Binding the Sheet Face of a DUF2948 Family Protein

The surface covered in this case is made mostly of beta strands, with a central patch of methionine, valine, leucine and glycine and a border of charged residues. It belongs to the target, a DUF2948 family protein from Alphaproteobacteria. A 77-residue minibinder lays helices across the patch and runs its N-terminal loop along an arginine-rich strand.

Target sequence: MNDRQKLAALDLADLTVLSSLLQDATVLVGDMGYDAEAEQFMLVAARFITEDDHNRRRLMGVNIDGVKRARRYGIDLNRKEDVLSLLSVTFSGMSVDLTFSGDAMLTLETDQIRVFAADLDEGWVTGFQPSHNSD

Starting binder: EEWEEVEDSENFFFALFFALTAGSSDAEFFELAFLLVYALLTGDPEMLEEFKEEFRRAPPEIKERFRKALERVKRRR

Co-folded model of the target and the binder:
């Protein structure tokens, strides 16, 4: 049985669903890329699997089309081994905005919502829970 | 505290992904491109097998479009 997700987000409602799937996903900086001529931005995220306990993650590829310009705040793209925690994906009417923990952000200028996402594997257990410490 | 431009990626595998997916509007096509490119990037034989399996299952028109895109990208032109 294949329960991997693949989806296209073409409006605000779709984007809200995608944002929920990616909440608390971890993204390796080295797994992000932009091409201005193609007007595409892609990333790979390790997303939380909602049907399992919260220790399990699955890789999801995300492609954002129509990106005429990309800007970053609080992210050093040369530090490819850095890991970011994705909090939300939103659309302002002029950009798709990726908000990460630690006040890090990506602003992807586009006048449309055109995002394609697909799960890439079956998932894995994270091994331990660094954030399990709720004292 | 400063916004900076994101420059074009110099990663060959991301360039391959963008070349394969340019002009596509189909989630299954993007899925195949992601699987292939990530399998190549990681060198993981199990991920390559996942690509092959999903390619085999893909609708015939998606499969044919993907093969044509691969052939275009593999030509040095």

The structures and binding outcomes here are computational estimates, and none has been measured. Each variant is made from, and compared with, the template: the best design so far, initially the starting binder. Replaced residues always belong to the binder, and the partners they touch to the target.

1. The first variant combines E4Y, A22S and Y38M. Binder Glu4 forms a salt bridge with target Arg72, Ala22 grazes Gln40, and Tyr38 hydrogen-bonds to Asp31 while resting on Val44, Leu59 and Leu120. Predicted affinity falls. Tyr4 keeps the backbone hydrogen bond to Arg72 but has no charge to pair, and Met38 gives up Asp31 and Leu59. Either missing polar interaction could account for the loss.

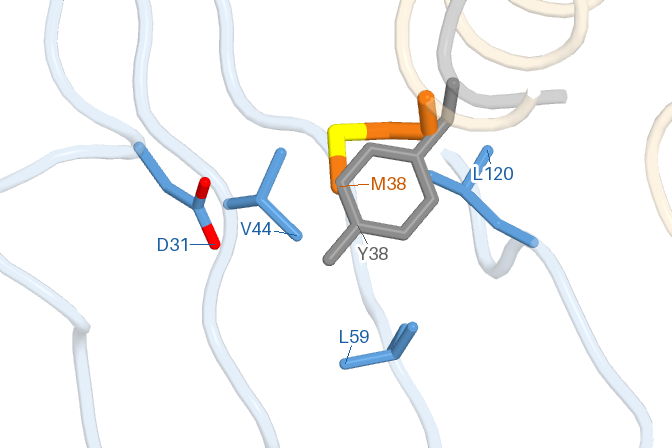
Y38M beside target Asp31, Val44, Leu59 and Leu120, with the old side chain gray, the new one orange and target residues blue. Dashes in these pictures mark polar contacts in a single prediction; a bond that most other predictions lack is treated as absent in the text.

2. E1K, E4D and Y38Q alter the binder's contact with target Tyr73, its salt bridge to Arg72 and its tyrosine beside Asp31. The result is a large predicted loss. Asp4 preserves the bridge, but Gln38 reaches only Leu120, which binder Leu35 no longer touches. Thinner packing around position 38 is a likely cause.

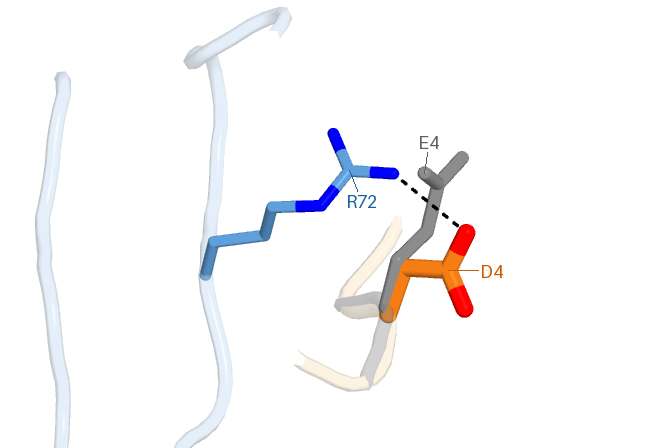
E4D next to target Arg72.

3. E5D, V6P and E50M come next. Binder Glu5 and Glu50 pair with target Arg69 and Arg4, respectively, while Val6 nestles among Tyr34, Arg72 and Leu77 and makes a backbone hydrogen bond with Ala70. The set is predicted to be severely damaging. Both salt bridges vanish and the N-terminal loop shifts along the target. Proline has no amide hydrogen and fits poorly into paired strands, which may explain the displacement.

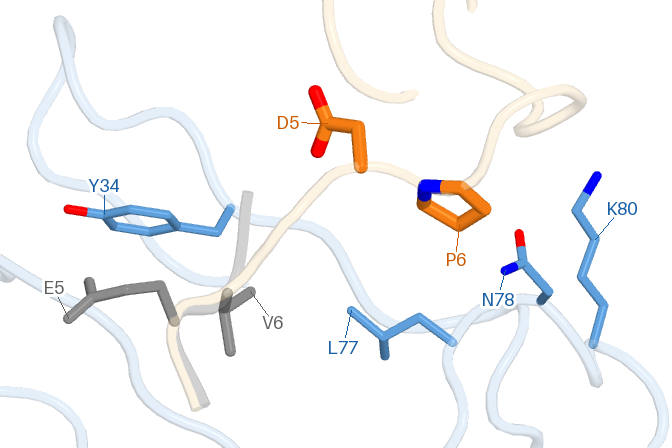
V6P and E5D near target Tyr34, Leu77, Asn78 and Lys80, with the old binder laid onto the new pose.

4. This variant carries W3Y, S9Y and F34L. Binder Trp3 spans target Arg71 to Tyr73, Met105 and Thr107; Ser9 lies against Gly33; and Phe34 covers Met42, Gly61 to Asn63 and Leu120. Predicted affinity falls steeply. Tyr3 retains only Arg71 and Tyr73, and Leu34 only Leu120. Tyr9 adds hydrogen bonds, but these apparently cannot repay the lost aromatic coverage.

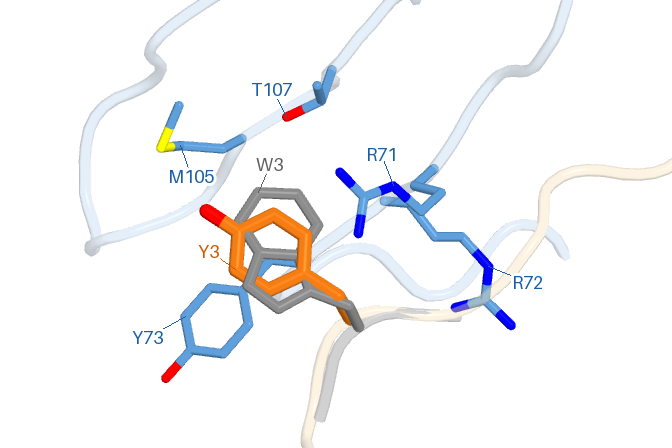
W3Y against target Arg71, Arg72, Tyr73, Met105 and Thr107.

5. E2K, E7K and F34M change two binder glutamates that hardly meet the target, along with the ring over the central patch. A predicted loss follows. The lysines stay peripheral, while Met34 holds target Met42, Gly61 and Leu120 but misses Val62 and Asn63. A flexible chain probably covers this spot less well than a flat ring, although the charge reversals may also matter.

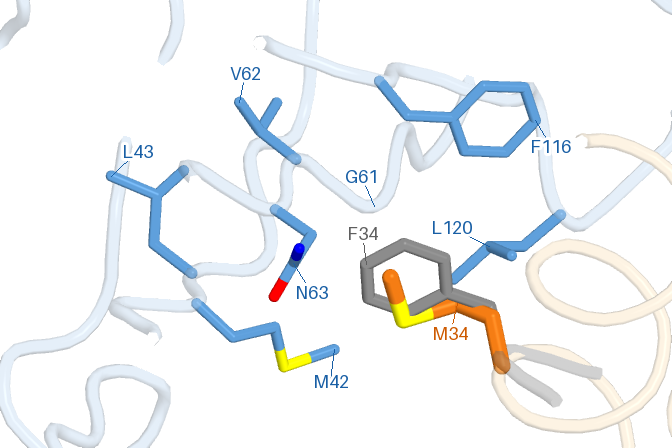
F34M over target Met42, Gly61, Val62, Asn63 and Leu120.

6. E1D shortens the binder residue beside target Tyr73, and F18L replaces a first-helix ring lying across Gly33, Tyr34, Asp35, Gln40 and Met42. The predicted loss is large. Leu18 falls short of Gly33 and Tyr34, and binder Tyr38 loses its hold on target Asp31 and Val44. This suggests that Phe18 helps seat both helices.

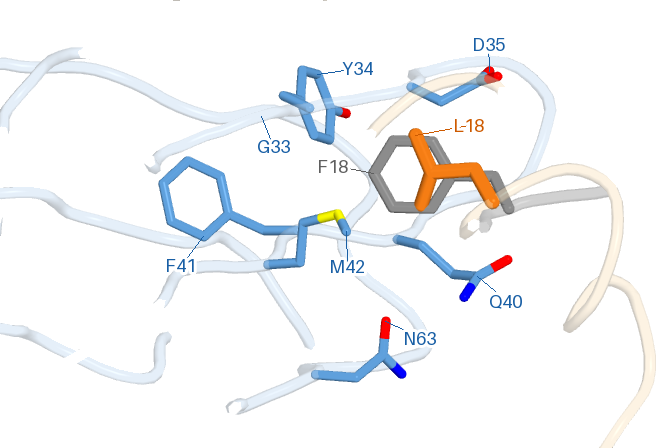
F18L among target Gly33, Tyr34, Asp35, Gln40 and Met42.

7. E4Y and V6W affect the binder's salt bridge to target Arg72 and the valine tucked beside Ala70. The pair is predicted to be damaging. Trp6 keeps the backbone bond and reaches further, to Met32, Phe41, Ile75 and Leu106, while Tyr4 again forfeits the bridge. The added packing may be outweighed by the missing charge, or the bulky ring may itself be a strain.

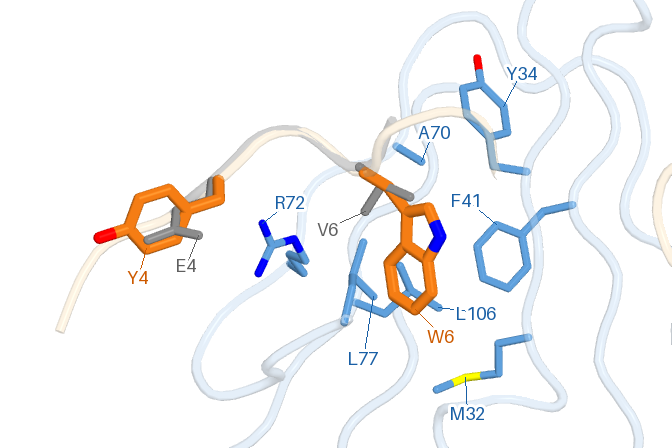
V6W and E4Y with target Tyr34, Phe41, Ala70, Arg72 and Leu77.

8. S9A, A22H and F30I are made together. Binder Ser9 touches target Gly33, Ala22 sits near Gln40, and Phe30, in the second helix, rests on Asn63 and Phe116. Predicted affinity drops sharply. Ala9 loses Gly33, His22 gains Ala38, and Ile30 keeps both partners. These modest contact changes do not explain so large an effect.

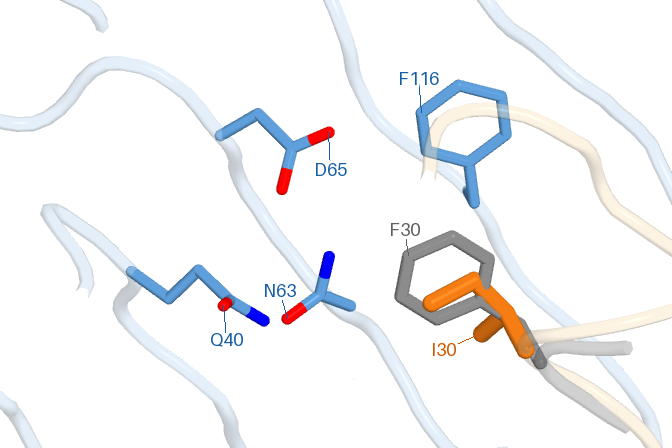
F30I beside target Asn63 and Phe116.

9. E1N changes the binder's first residue, which lies on target Tyr73, and L41F enlarges a second-helix residue with no consistent partner. The variant is predicted to be advantageous and becomes the template. Asn1 stays on Tyr73 without the former hydrogen bond, Phe41 skims Gly30 and Asp31, and binder Tyr38 now packs against Asp31. A better-seated Tyr38 is plausible, but the contacts offer no firm explanation.

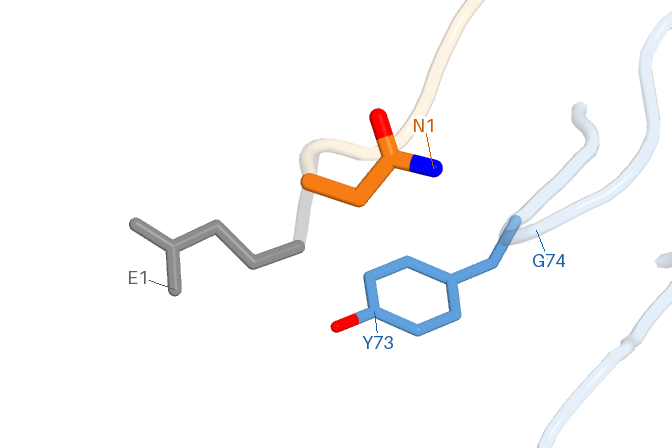
E1N beside target Tyr73 and Gly74.

10. S9G and A27G remove the small binder side chains that touch target Gly33 and Leu7, respectively. They bring a heavy predicted loss. Both contacts disappear, although Gly9 keeps its backbone bond to Tyr34. Glycine also frees the backbone, so the loop and second helix may be harder to hold in their bound shapes.

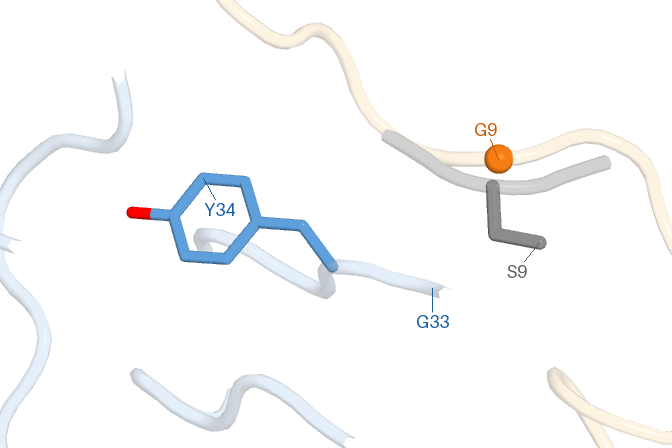
S9G alongside target Gly33 and Tyr34.

11. A22K, A27V and E50R lie around the rim. Binder Ala22 is near target Gln40, Ala27 touches Leu7, and Glu50, in the third helix, pairs with Arg4 while close to the like-charged Glu122. Predicted affinity rises, and all three replacements enter the template. Lys22 meets Ala38, Val27 adds Lys6, and Arg50 bridges to Glu122 while lying against Arg4 despite their shared charge. Fuller rim packing and the new pairing may both contribute.

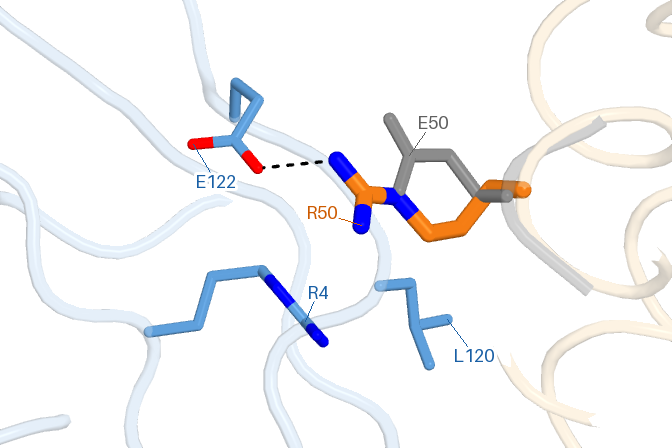
E50R with target Arg4, Leu120 and Glu122.

12. F34V, L35M and Y38H rework the second helix, where binder Phe34 covers the central patch, Leu35 touches target Leu120, and Tyr38 engages Asp31 and Val44. The combination is predicted to be highly damaging. Val34 retains only Leu120, Met35 leaves that residue, and His38 lies against Trp124 instead of its former partners. The helix appears to have lost much of its grip on the sheet.

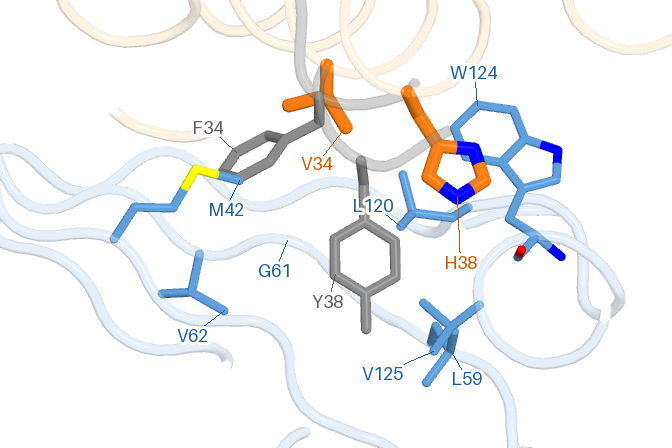
F34V and Y38H near target Met42, Gly61, Leu120 and Trp124.

13. V6I and V27I enlarge the binder valines beside target Ala70 and Leu7, while A39G alters a helix position with no stable target contact. The replacements are predicted to be tolerated, with essentially no change, and the template is kept. Ile6 reproduces the valine's contacts, and Ile27 adds Phe116 and Ala117. Both sites seem to have room for another carbon, though a cost from the glycine could mask a benefit.

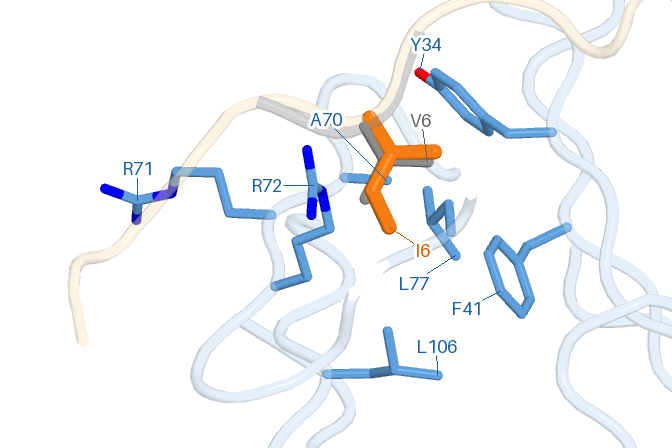
V6I among target Tyr34, Ala70, Arg71, Arg72 and Leu77.

14. This variant has E2Q, L35F and E54D. Binder Glu2 brushes target Arg72 and Tyr73, Leu35 leans on Leu120, and Glu54 forms a salt bridge with Arg4. The outcome is a predicted loss. Yet Phe35 keeps Leu120 and adds Arg4, Asp54 keeps the bridge, and Gln2 remains marginal, so the contacts leave the result unexplained.

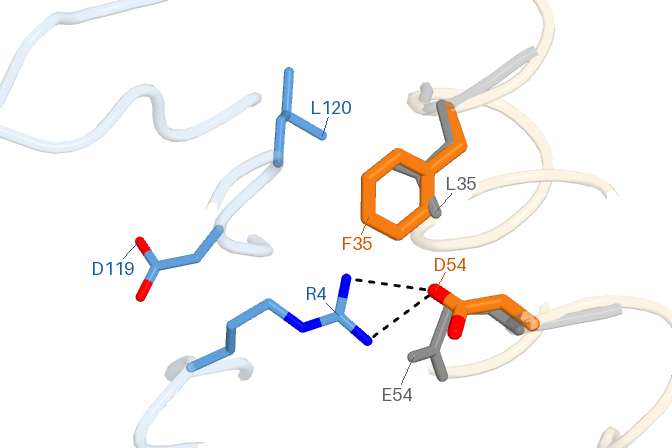
L35F and E54D near target Arg4, Asp119 and Leu120.

15. S9H, F30I and E31Q replace the binder serine on target Gly33, the ring on Asn63 and Phe116, and the glutamate paired with Lys6. Predicted affinity falls. His9 gains a hydrogen bond to Asp35 and Gln31 one to the backbone of Asp119, but the Lys6 salt bridge is gone. That charge pair, or the ring at position 30, may be worth more than the new bonds.

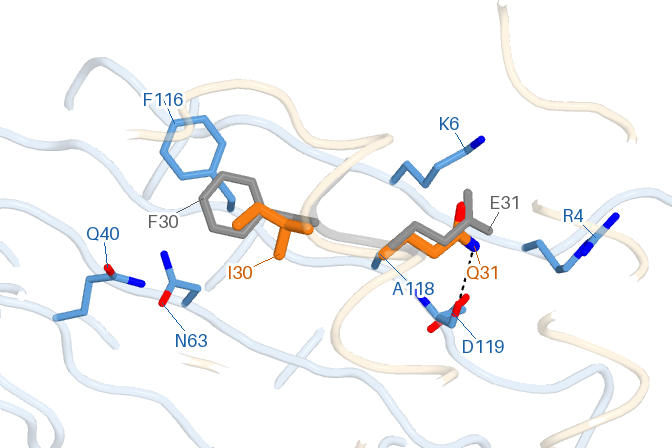
E31Q and F30I with target Lys6, Asn63, Phe116, Ala118 and Asp119.

16. F14Y, T21A and F30W follow. Binder Phe14 covers target Gly30, Asp31, Met32 and Met42, Thr21 hydrogen-bonds to Gln40, and Phe30 rests on Asn63 and Phe116. A large predicted loss results. Tyr14 bonds to Asp31 but leaves Gly30 and Met32, Ala21 cannot make the threonine's bond, and Trp30 keeps the same partners. The likeliest cost lies along the first helix, though the larger ring at position 30 is not cleared.

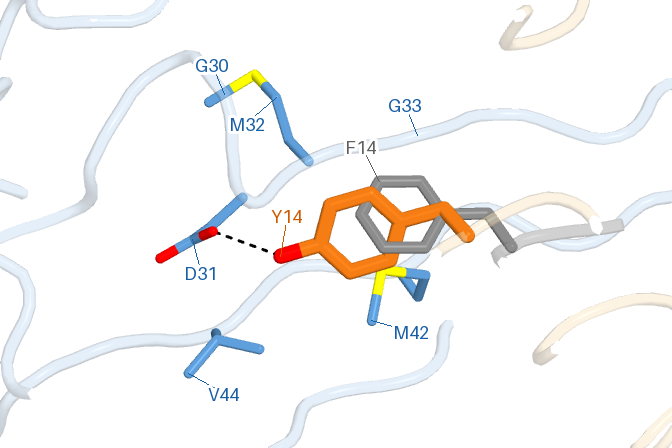
F14Y over target Gly30, Asp31, Met32 and Met42.

17. W3E, F17H and F34Q put polar side chains where binder Trp3 lies along target Arg71 to Tyr73, and where Phe17 and Phe34 share Met42 and Asn63. Predicted affinity falls a long way. Glu3 forms a salt bridge with Arg71 and Gln34 bonds to the backbone of Ala118, but all three positions cover less of the target. Polar groups pay to shed water, so their bonds are probably poor substitutes for buried rings here.

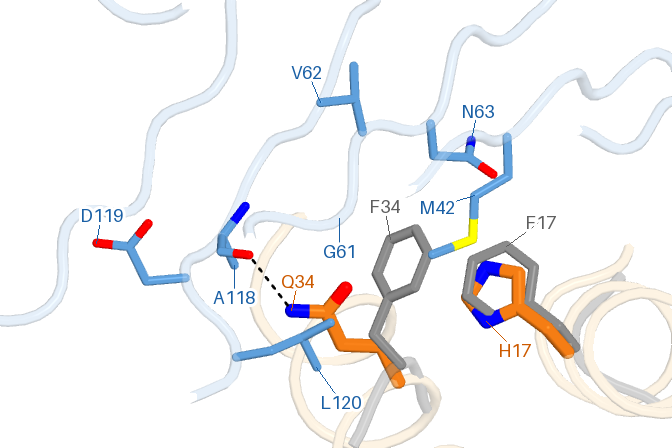
F34Q and F17H near target Met42, Asn63, Ala118 and Leu120.

18. D8V, S25E and F30S are combined. Binder Asp8 hydrogen-bonds to the backbone of target Ala36 despite the nearby negative Asp35, Ser25 lightly touches Arg114, and Phe30 covers Asn63 and Phe116. The variant is predicted to be strongly damaging. Glu25 gains a salt bridge to Arg114, but Val8 loses the hydrogen bond and Ser30 scarcely reaches Phe116. Better charge matching apparently fails to offset those losses.

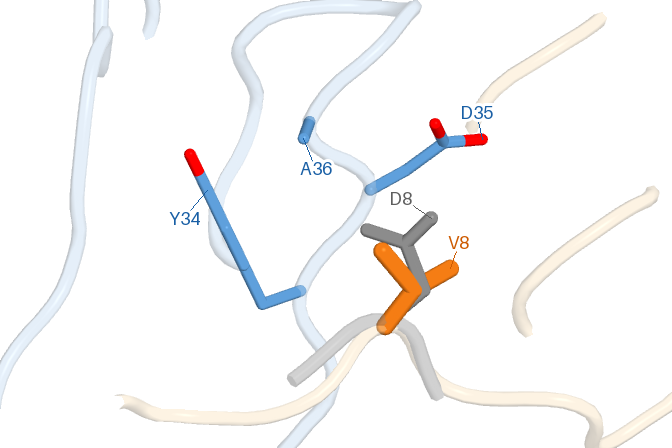
D8V beside target Tyr34, Asp35 and Ala36.

19. V6I is paired with E31L. Binder Val6 sits beside target Ala70, and Glu31 bridges to Lys6 and touches Ala118. There is a predicted loss. Ile6 keeps most contacts, but Leu31 makes little contact at all, and binder Phe34 slips off target Val62 and Asn63. Since V6I is part of the tolerated variant 13, E31L is the likelier cause.

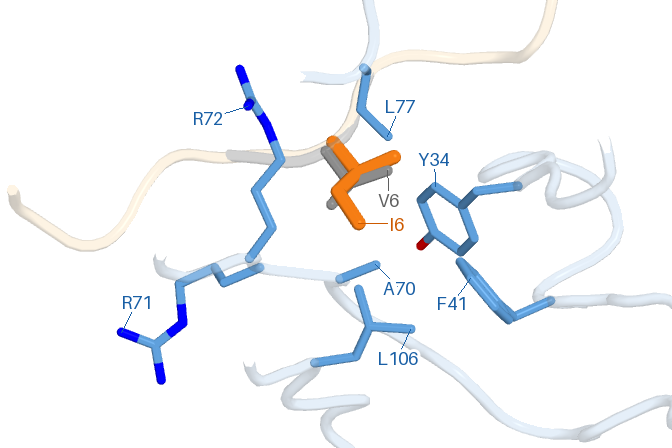
V6I with target Tyr34, Ala70, Arg72 and Leu77.

The best design overall is variant 11, which carries E1N, A22K, A27V, L41F and E50R. It is predicted to bind better than the starting binder, and its interface is modelled with confidence.

Final binder: NEWEEVEDSENFFFALFFALTKGSSDVEFFELAFLLVYALFTGDPEMLERFKEEFRRAPPEIKERFRKALERVKRRR

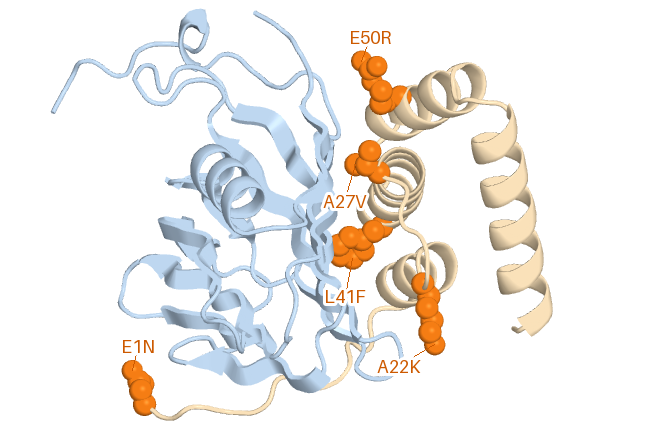
The whole final complex, with the target pale blue, the binder pale orange and side chains that differ from the start as orange spheres.

The predictions favor a binder that covers the target's sheet with aromatic rings: Phe14, Phe17, Phe18 and Phe34 around target Met42, Phe30 on Asn63 and Phe116, and Tyr38 on Val44 with a hydrogen bond to Asp31. Every variant that alters one of these shows a predicted loss, although each includes other replacements, so their individual weights remain inferences.

In the binder's N-terminal loop, the predictions favor a broad ring at position 3, valine or isoleucine at 6, aspartate at 8 and serine at 9, with backbone hydrogen bonds to target Arg72, Ala70 and Tyr34. At the rim they favor acidic residues at binder positions 4, 5 and 31, facing target Arg72, Arg69 and Lys6. The predicted gains come from peripheral changes taken as sets: Asn1 with Phe41, and Lys22 with Val27 and Arg50. The changes to avoid appear to be shrinking the central rings or making them polar, removing the charges at binder positions 4 and 31, and placing proline at 6 or glycines at 9 and 27.